Engineer: The target is a BadM/Rrf2 family transcriptional regulator from Eubacteriales incertae sedis, possibly just one domain of it: MKITQETDYALRIVLFLSKAGIDNCIEAKTISESERIPFRFALKILRKLTKAGVIKAYRGINGGYALNKTPENITLKDVVEAIDGPICVNRCLYDAAYCNLNRTNTCTVHKALDNVRETLLRELESVNFKNLMEKE

The starting design is a 93-residue minibinder: DLFRMREVLKMIDNPNVGLKEELFSDFLNSGGDKSLLYKLASKYSVEVVDQVLDILDQAMDEAEKNGWEKSFIERLDQFYLVLLEVQKEKMNQ

Predicted structure:
């Protein structure tokens, strides 16, 4: 499975905010410039991370974004799920009426691939952002 | 603008359809006045605002892919930024 550009950028944003510290609120423009992420794309990612509770948005002159949890309580899985959605019960693999392809064969293959992805997600859960900060 | 707005409105789906359409109508009627748009948008629930933000994310992706007029994209960007501020206020007490 290949990490999407959106997920890659999200991981970089969370690492950047981890290094800044939970007490430091950083403007979206600063994040965009520092991590070389297109501004509109950064806003989309920041919104997803905020909705998932990984980060918090602040209003005002010193507004921006900061971690909503300490780095040791944020895993790679948390960020991947914030961008790609919760660990799937993939309706397409289990709802024959939804999928218009050869559902019997497609369902078996998709279930196998889903198990592989779930295994990868469990591995991602084993890594937190405190670990990532310490290895830099 | 009306032509492209019809394309955006086609992206609206399920719950609160009427409220989402009302918010898009408020956007059009604001005429680029950010303070007016903020005031109008503040009447809606955080759920409606969030759903419209989702639609705008999709619309901007389509606009870049299909080369929509830059002036319309800039208006959508203004709308997006105002709604983000509304969402932040509603999520923060």

How does it sit?

Analyst: All structures and outcomes here are computed predictions about the interface, not measurements. The binder lays its fourth and fifth helices against a positively charged face of the target. Binder D50, D54, D57, D61, E64 and D77 form salt bridges along a target helix carrying R40, K44, R47 and K51. Further along, binder Y38, K88, E89 and N92 meet the strand and loop around target A57 and R59.

Engineer: Take D61->L with L84->H. In the fourth helix D61 pairs with target K44, and in the fifth L84 rests against target L43 and R47.

Analyst: The predicted effect is negative, and no reliable binding arrangement emerges. Leucine cannot form a salt bridge and histidine makes a greasy contact more polar, so either swap could be responsible.

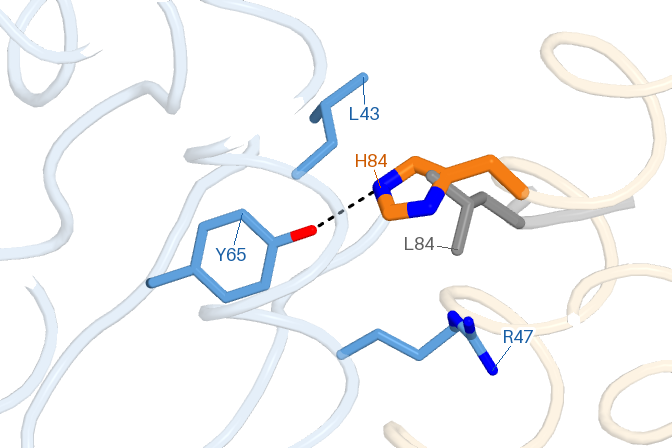
L84->H beside target L43, R47 and Y65, with the old side chain gray, the new one orange and target residues blue. The close-ups each come from a single predicted structure, whose polar contacts are dashed; the text goes by what most predictions agree on, which may be fewer bonds.

Engineer: What about L84->K with E85->A? That is the same leucine, plus a glutamate that only grazes target R59.

Analyst: This variant scores far below the parent, our best design so far, and its placement is uncertain. Lysine would put a positive charge near target L43 and R47, a plausible mismatch, but losing the acid at 85 may also matter.

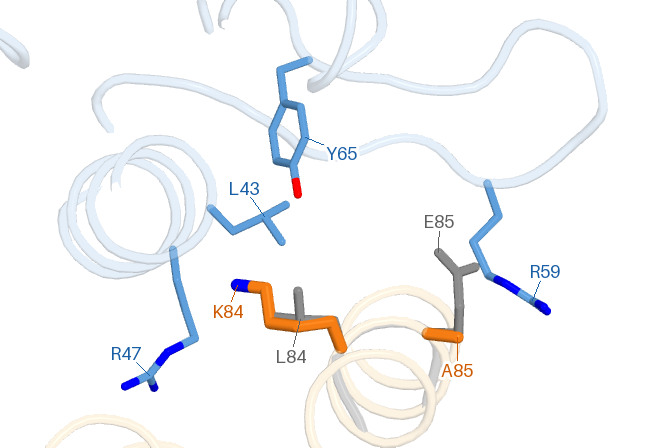
L84->K and E85->A, laid onto the earlier design's pose, with target L43, R47, R59 and Y65.

Engineer: Next are Q87->F and E89->Y, both in the fifth helix. Q87 hardly reaches target R47, while E89 lies against R59 and forms a salt bridge with it.

Analyst: The pair comes out ahead in the prediction and becomes the parent. F87 settles against target R47 and T50, and Y89 keeps contact with R59 without the salt bridge. Binder D57 shifts from K44 and R47 to R40, and D54 loses its link to K51. Aromatic rings can lie along an arginine's chain and flat charged tip, which may explain the gain, though neither swap can be credited alone.

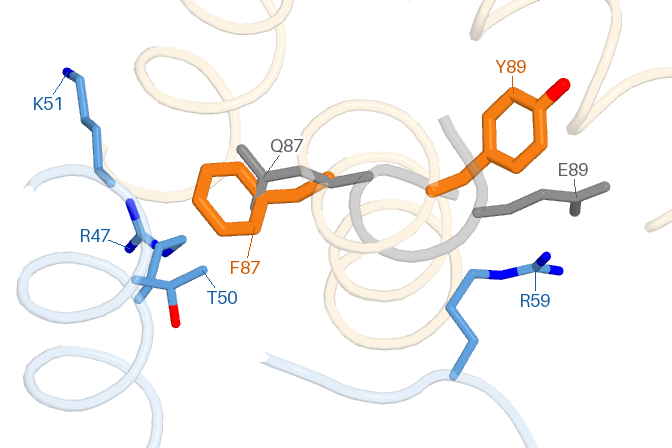
Q87->F and E89->Y with target R47, T50, K51 and R59.

Engineer: And D50->E? This fourth-helix aspartate pairs with target R47 and K51 and has a backbone hydrogen bond with R47.

Analyst: Predicted affinity is lower. E50 keeps the salt bridges and leans on K51, but the hydrogen bond is gone. Since the charge is unchanged, the extra length probably fits less well.

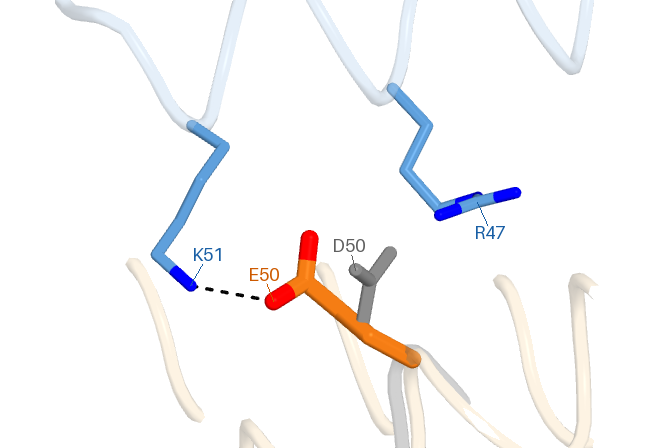
D50->E with target R47 and K51.

Engineer: How does M60->Y fare? The methionine, in the fourth helix, lies against target R40.

Analyst: It scores about level, so the parent stays. Y60 also lies against R40, while binder D57 leaves R40 to return to K44 and R47. The ring seems to offer no net advantage in these surroundings.

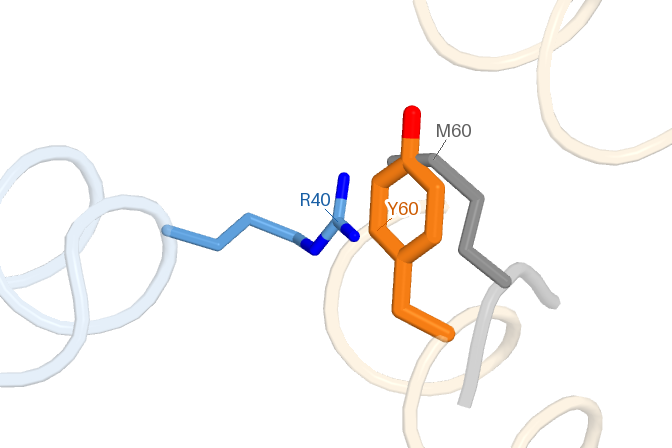
M60->Y with target R40.

Engineer: Consider E85->D with F87->L. In this parent, E85 pairs with target R59 and hydrogen-bonds to the G60 backbone, and F87 covers R47 and T50.

Analyst: The predicted effect is strongly negative, with no dependable docking. Leucine lacks the ring's broad face and aspartate has less reach than glutamate. This variant alone cannot separate the two.

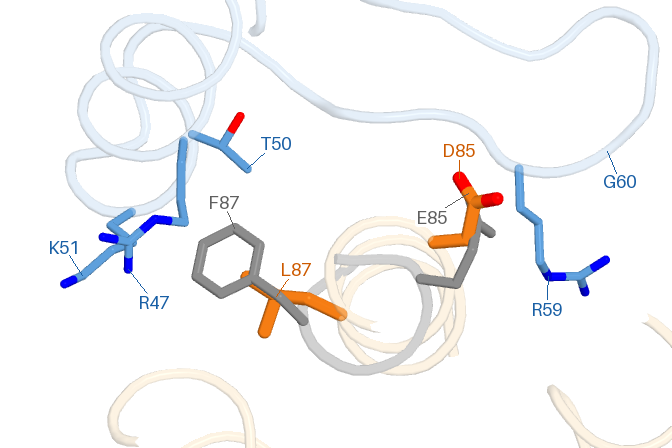
F87->L and E85->D with target R47, T50, K51, R59 and G60.

Engineer: Suppose D50->E comes with L84->F. D50 holds target R47 and K51, and L84 now touches L43.

Analyst: That comes out far behind in the prediction. E50 again keeps its salt bridges without the hydrogen bond. F84 reaches both L43 and R47, but binder F87 loses target T50 and binder K88 loses R59. The drop exceeds that of D50->E alone, suggesting that the bulkier ring disturbs its neighbors.

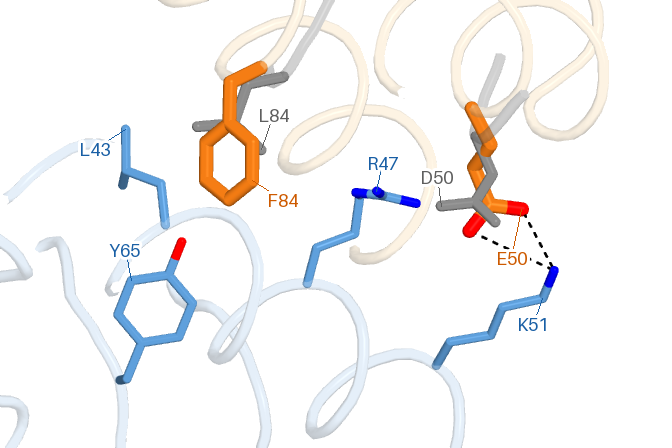
D50->E and L84->F with target L43, R47, K51 and Y65.

Engineer: Now L53->Y, D61->N and Y80->E together. In the fourth helix, L53 sits against target R47 and D61 currently pairs with R40. In the fifth, Y80 touches L43.

Analyst: Predicted affinity is much lower. Y53 still meets R47, but neither N61 nor E80 holds a lasting contact. Binder D57 and M60 lose R40, and K88 loses target A57. New contacts from binder L84, Y89 and N92 evidently don't compensate. The weakened grip on R40 is a possible cause, but no single swap can be blamed.

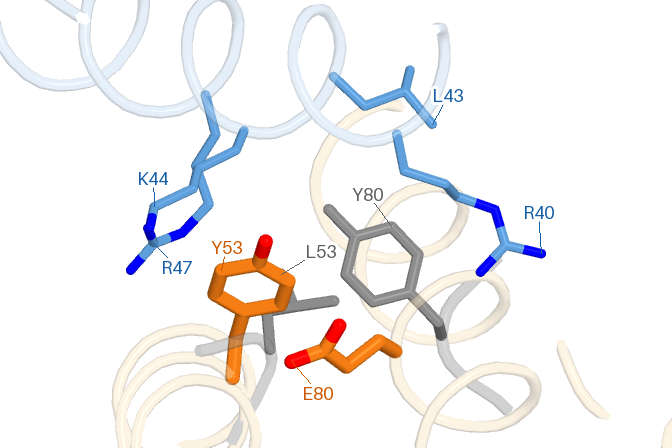
Y80->E and L53->Y with target R40, L43, K44 and R47.

Engineer: What does E85->D do alone, given the glutamate's links to target R59 and the G60 backbone?

Analyst: The prediction is essentially unchanged, and the parent stays. D85 makes the same links, so either acid appears to serve. That points to F87->L as the likely trouble in the earlier pairing.

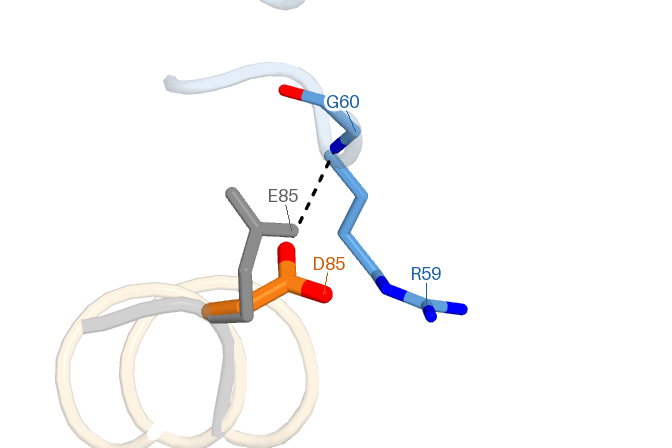
E85->D with target R59 and G60.

Engineer: Then L53->P with F87->G. Both original residues lie against target R47, and F87 also touches T50.

Analyst: The variant falls far behind in the prediction and has no trustworthy placement. Proline tends to break helices, while glycine loosens them and leaves no side chain to cover R47. Either could be enough.

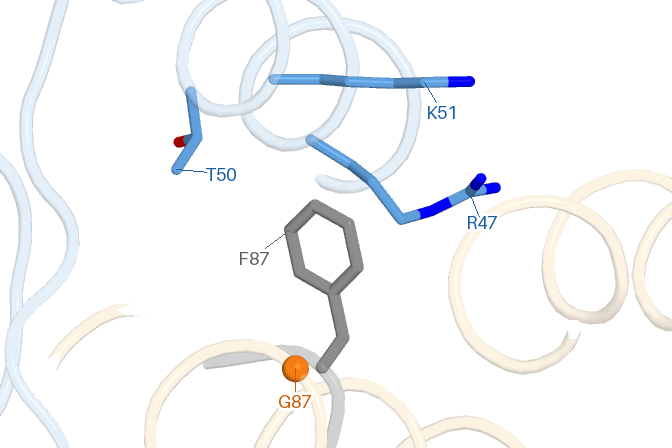
F87->G, laid onto the earlier design's pose, with target R47, T50 and K51.

Engineer: Near the binder's end, N92 hydrogen-bonds to the backbone of target A57. What about N92->I?

Analyst: The predicted effect is neutral, and the swap isn't kept. Isoleucine gives up the hydrogen bond and nestles against target Y58 and R59, apparently an even trade.

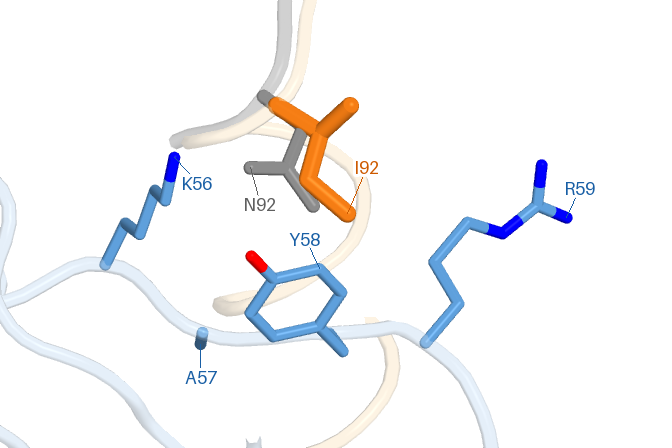
N92->I with target K56, A57, Y58 and R59.

Engineer: And L53->K, replacing the leucine against target R47?

Analyst: It scores far below the parent, and the binder finds no convincing position. Lysine probably spoils a snug nonpolar contact while bringing like charges together.

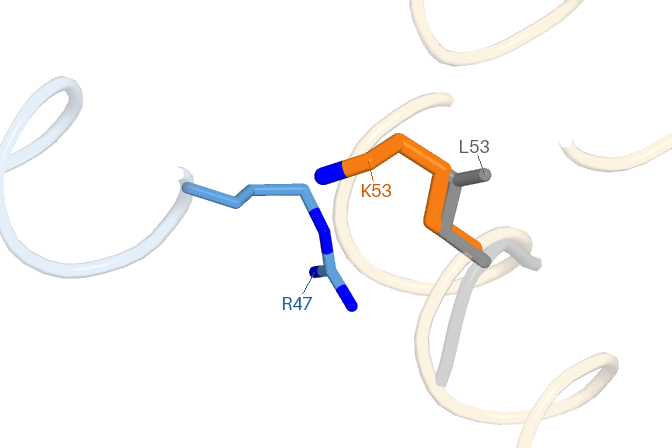
L53->K, laid onto the earlier design's pose, with target R47.

Engineer: What happens to that same R47 contact with L53->P by itself?

Analyst: Predicted affinity drops sharply, again without a reliable arrangement. Proline likely distorts the fourth helix as well as removing leucine's contact. Since this swap is enough alone, its pairing with F87->G says little about the glycine.

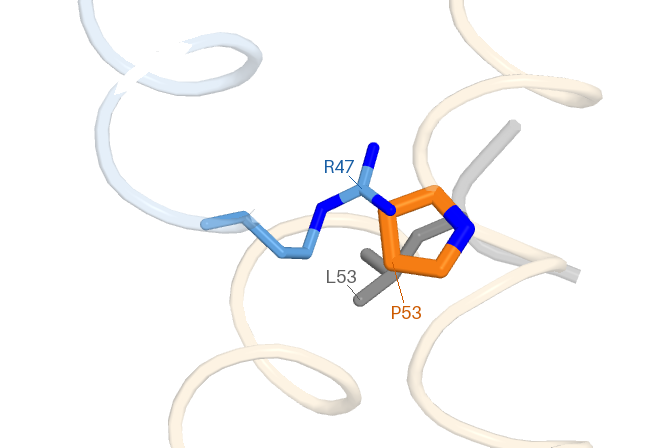
L53->P, laid onto the earlier design's pose, with target R47.

Engineer: Take L56->D, Y80->H and E85->D. L56, in the fourth helix, has no consistent target contact. Y80 touches target L43, and E85 holds R59 and G60.

Analyst: The predicted effect is positive, and all three pass into the new parent. D56 and H80 just brush target R40, and D85 only skims R59. Elsewhere, binder D57 gains a salt bridge with R47 and K88 reaches target Y65. Those light touches hardly explain the gain, though extra negative charge near R40 may help. E85->D was neutral alone, which hints at the other swaps without distinguishing them.

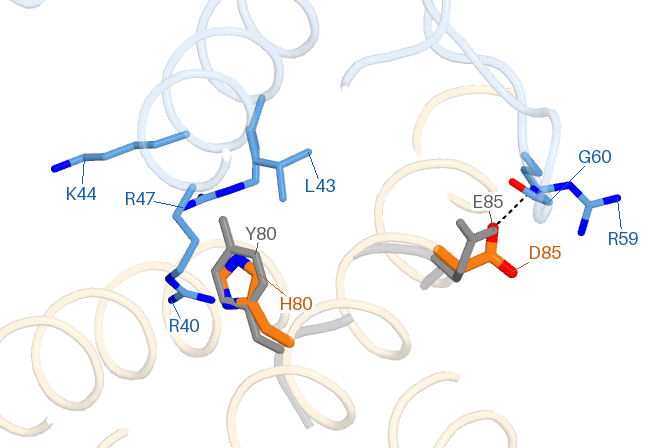
Y80->H and E85->D with target R40, L43, K44, R47, R59 and G60.

Engineer: How about D50->Y with F87->Y? D50 pairs with target R47 and K51, and F87 now lies across R47, T50 and K51.

Analyst: This one lands far behind in the prediction, with its docking unresolved. Tyrosine at 50 replaces a small acid with a large neutral ring, and at 87 it adds a hydroxyl to a closely fitted spot. Both are plausible costs.

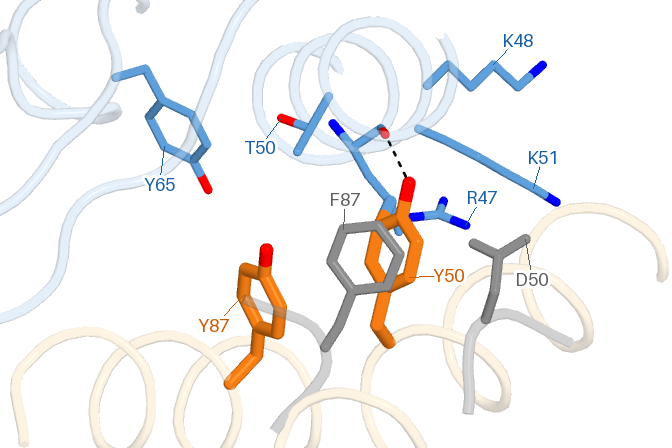
D50->Y and F87->Y with target R47, K48, T50, K51 and Y65.

Engineer: M60 still rests on target R40. What does M60->Y do in this parent?

Analyst: It scores above the parent and is carried forward. Y60 lies against R40, and binder L76 gains a backbone hydrogen bond with that arginine. The same swap made no real difference earlier, so the nearby D56 and H80 may help position R40 to benefit from the ring.

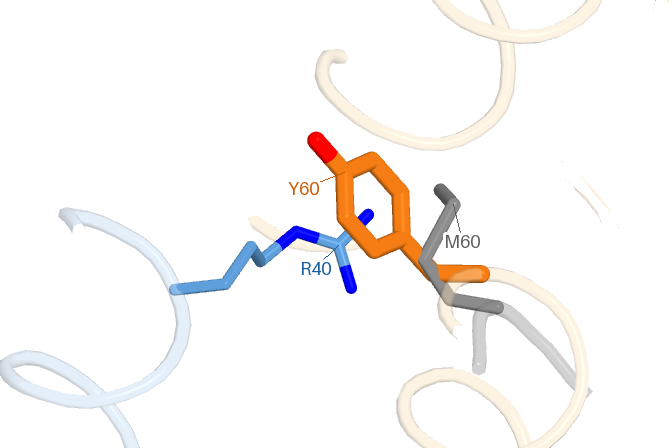
M60->Y with target R40.

Engineer: And D54->E, D77->Y and M91->Q? D54, in the fourth helix, pairs with target R47. In the fifth, D77 pairs with R40 and M91 touches T50.

Analyst: The predicted effect is heavily negative, and no credible placement results. The swaps lengthen one acid, remove another and make a nonpolar contact polar, so the cause remains open.

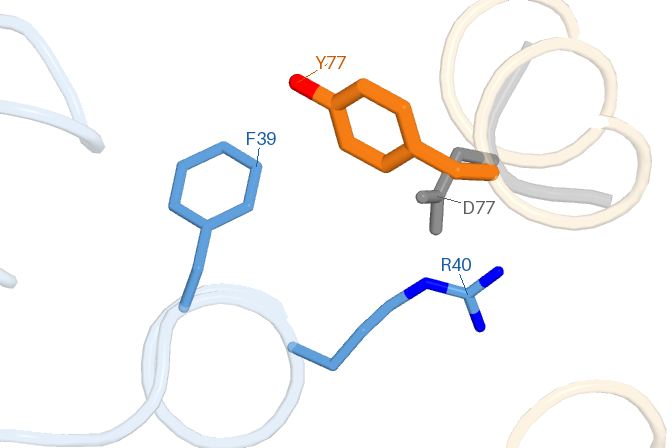
D77->Y, laid onto the earlier design's pose, with target F39 and R40.

Engineer: Which design is best overall?

Analyst: The one carrying L56->D, M60->Y, Y80->H, E85->D, Q87->F and E89->Y. It scores far above the start, and its interface is predicted with confidence. Its sequence is: DLFRMREVLKMIDNPNVGLKEELFSDFLNSGGDKSLLYKLASKYSVEVVDQVLDIDDQAYDEAEKNGWEKSFIERLDQFHLVLLDVFKYKMNQ

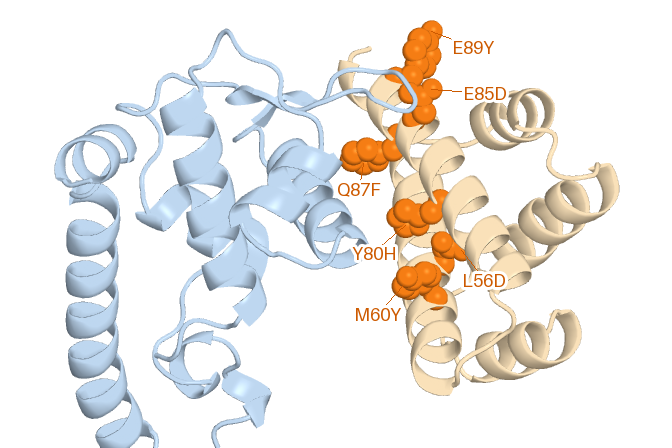
The whole final complex, target pale blue and binder pale orange, with side chains that differ from the start as orange spheres.

Engineer: So what does this target want from a binder?

Analyst: The predictions favor surrounding its arginines with both acids and packing side chains. At target R40, that means binder D56, D57 and D77 for charge, with Y60 and H80 alongside. At target R47, it means D50, D54 and D57, with L53 and F87 supplying nonpolar cover. D50 and F87 also engage K51, while F87 and M91 cover T50. At target R59, either acid appears to work at binder position 85, accompanied by Y38, K88 and Y89. Leucine at 84 suits target L43, and position 92 accepts asparagine or isoleucine.

The predictions argue against lengthening D50 or putting lysine or proline at 53. Less directly, since those swaps came in combinations, they discourage shrinking F87, replacing L84 with something polar or bulky, and removing acids that face R40. A swap's value can also depend on its neighbors, as Y60 suggests.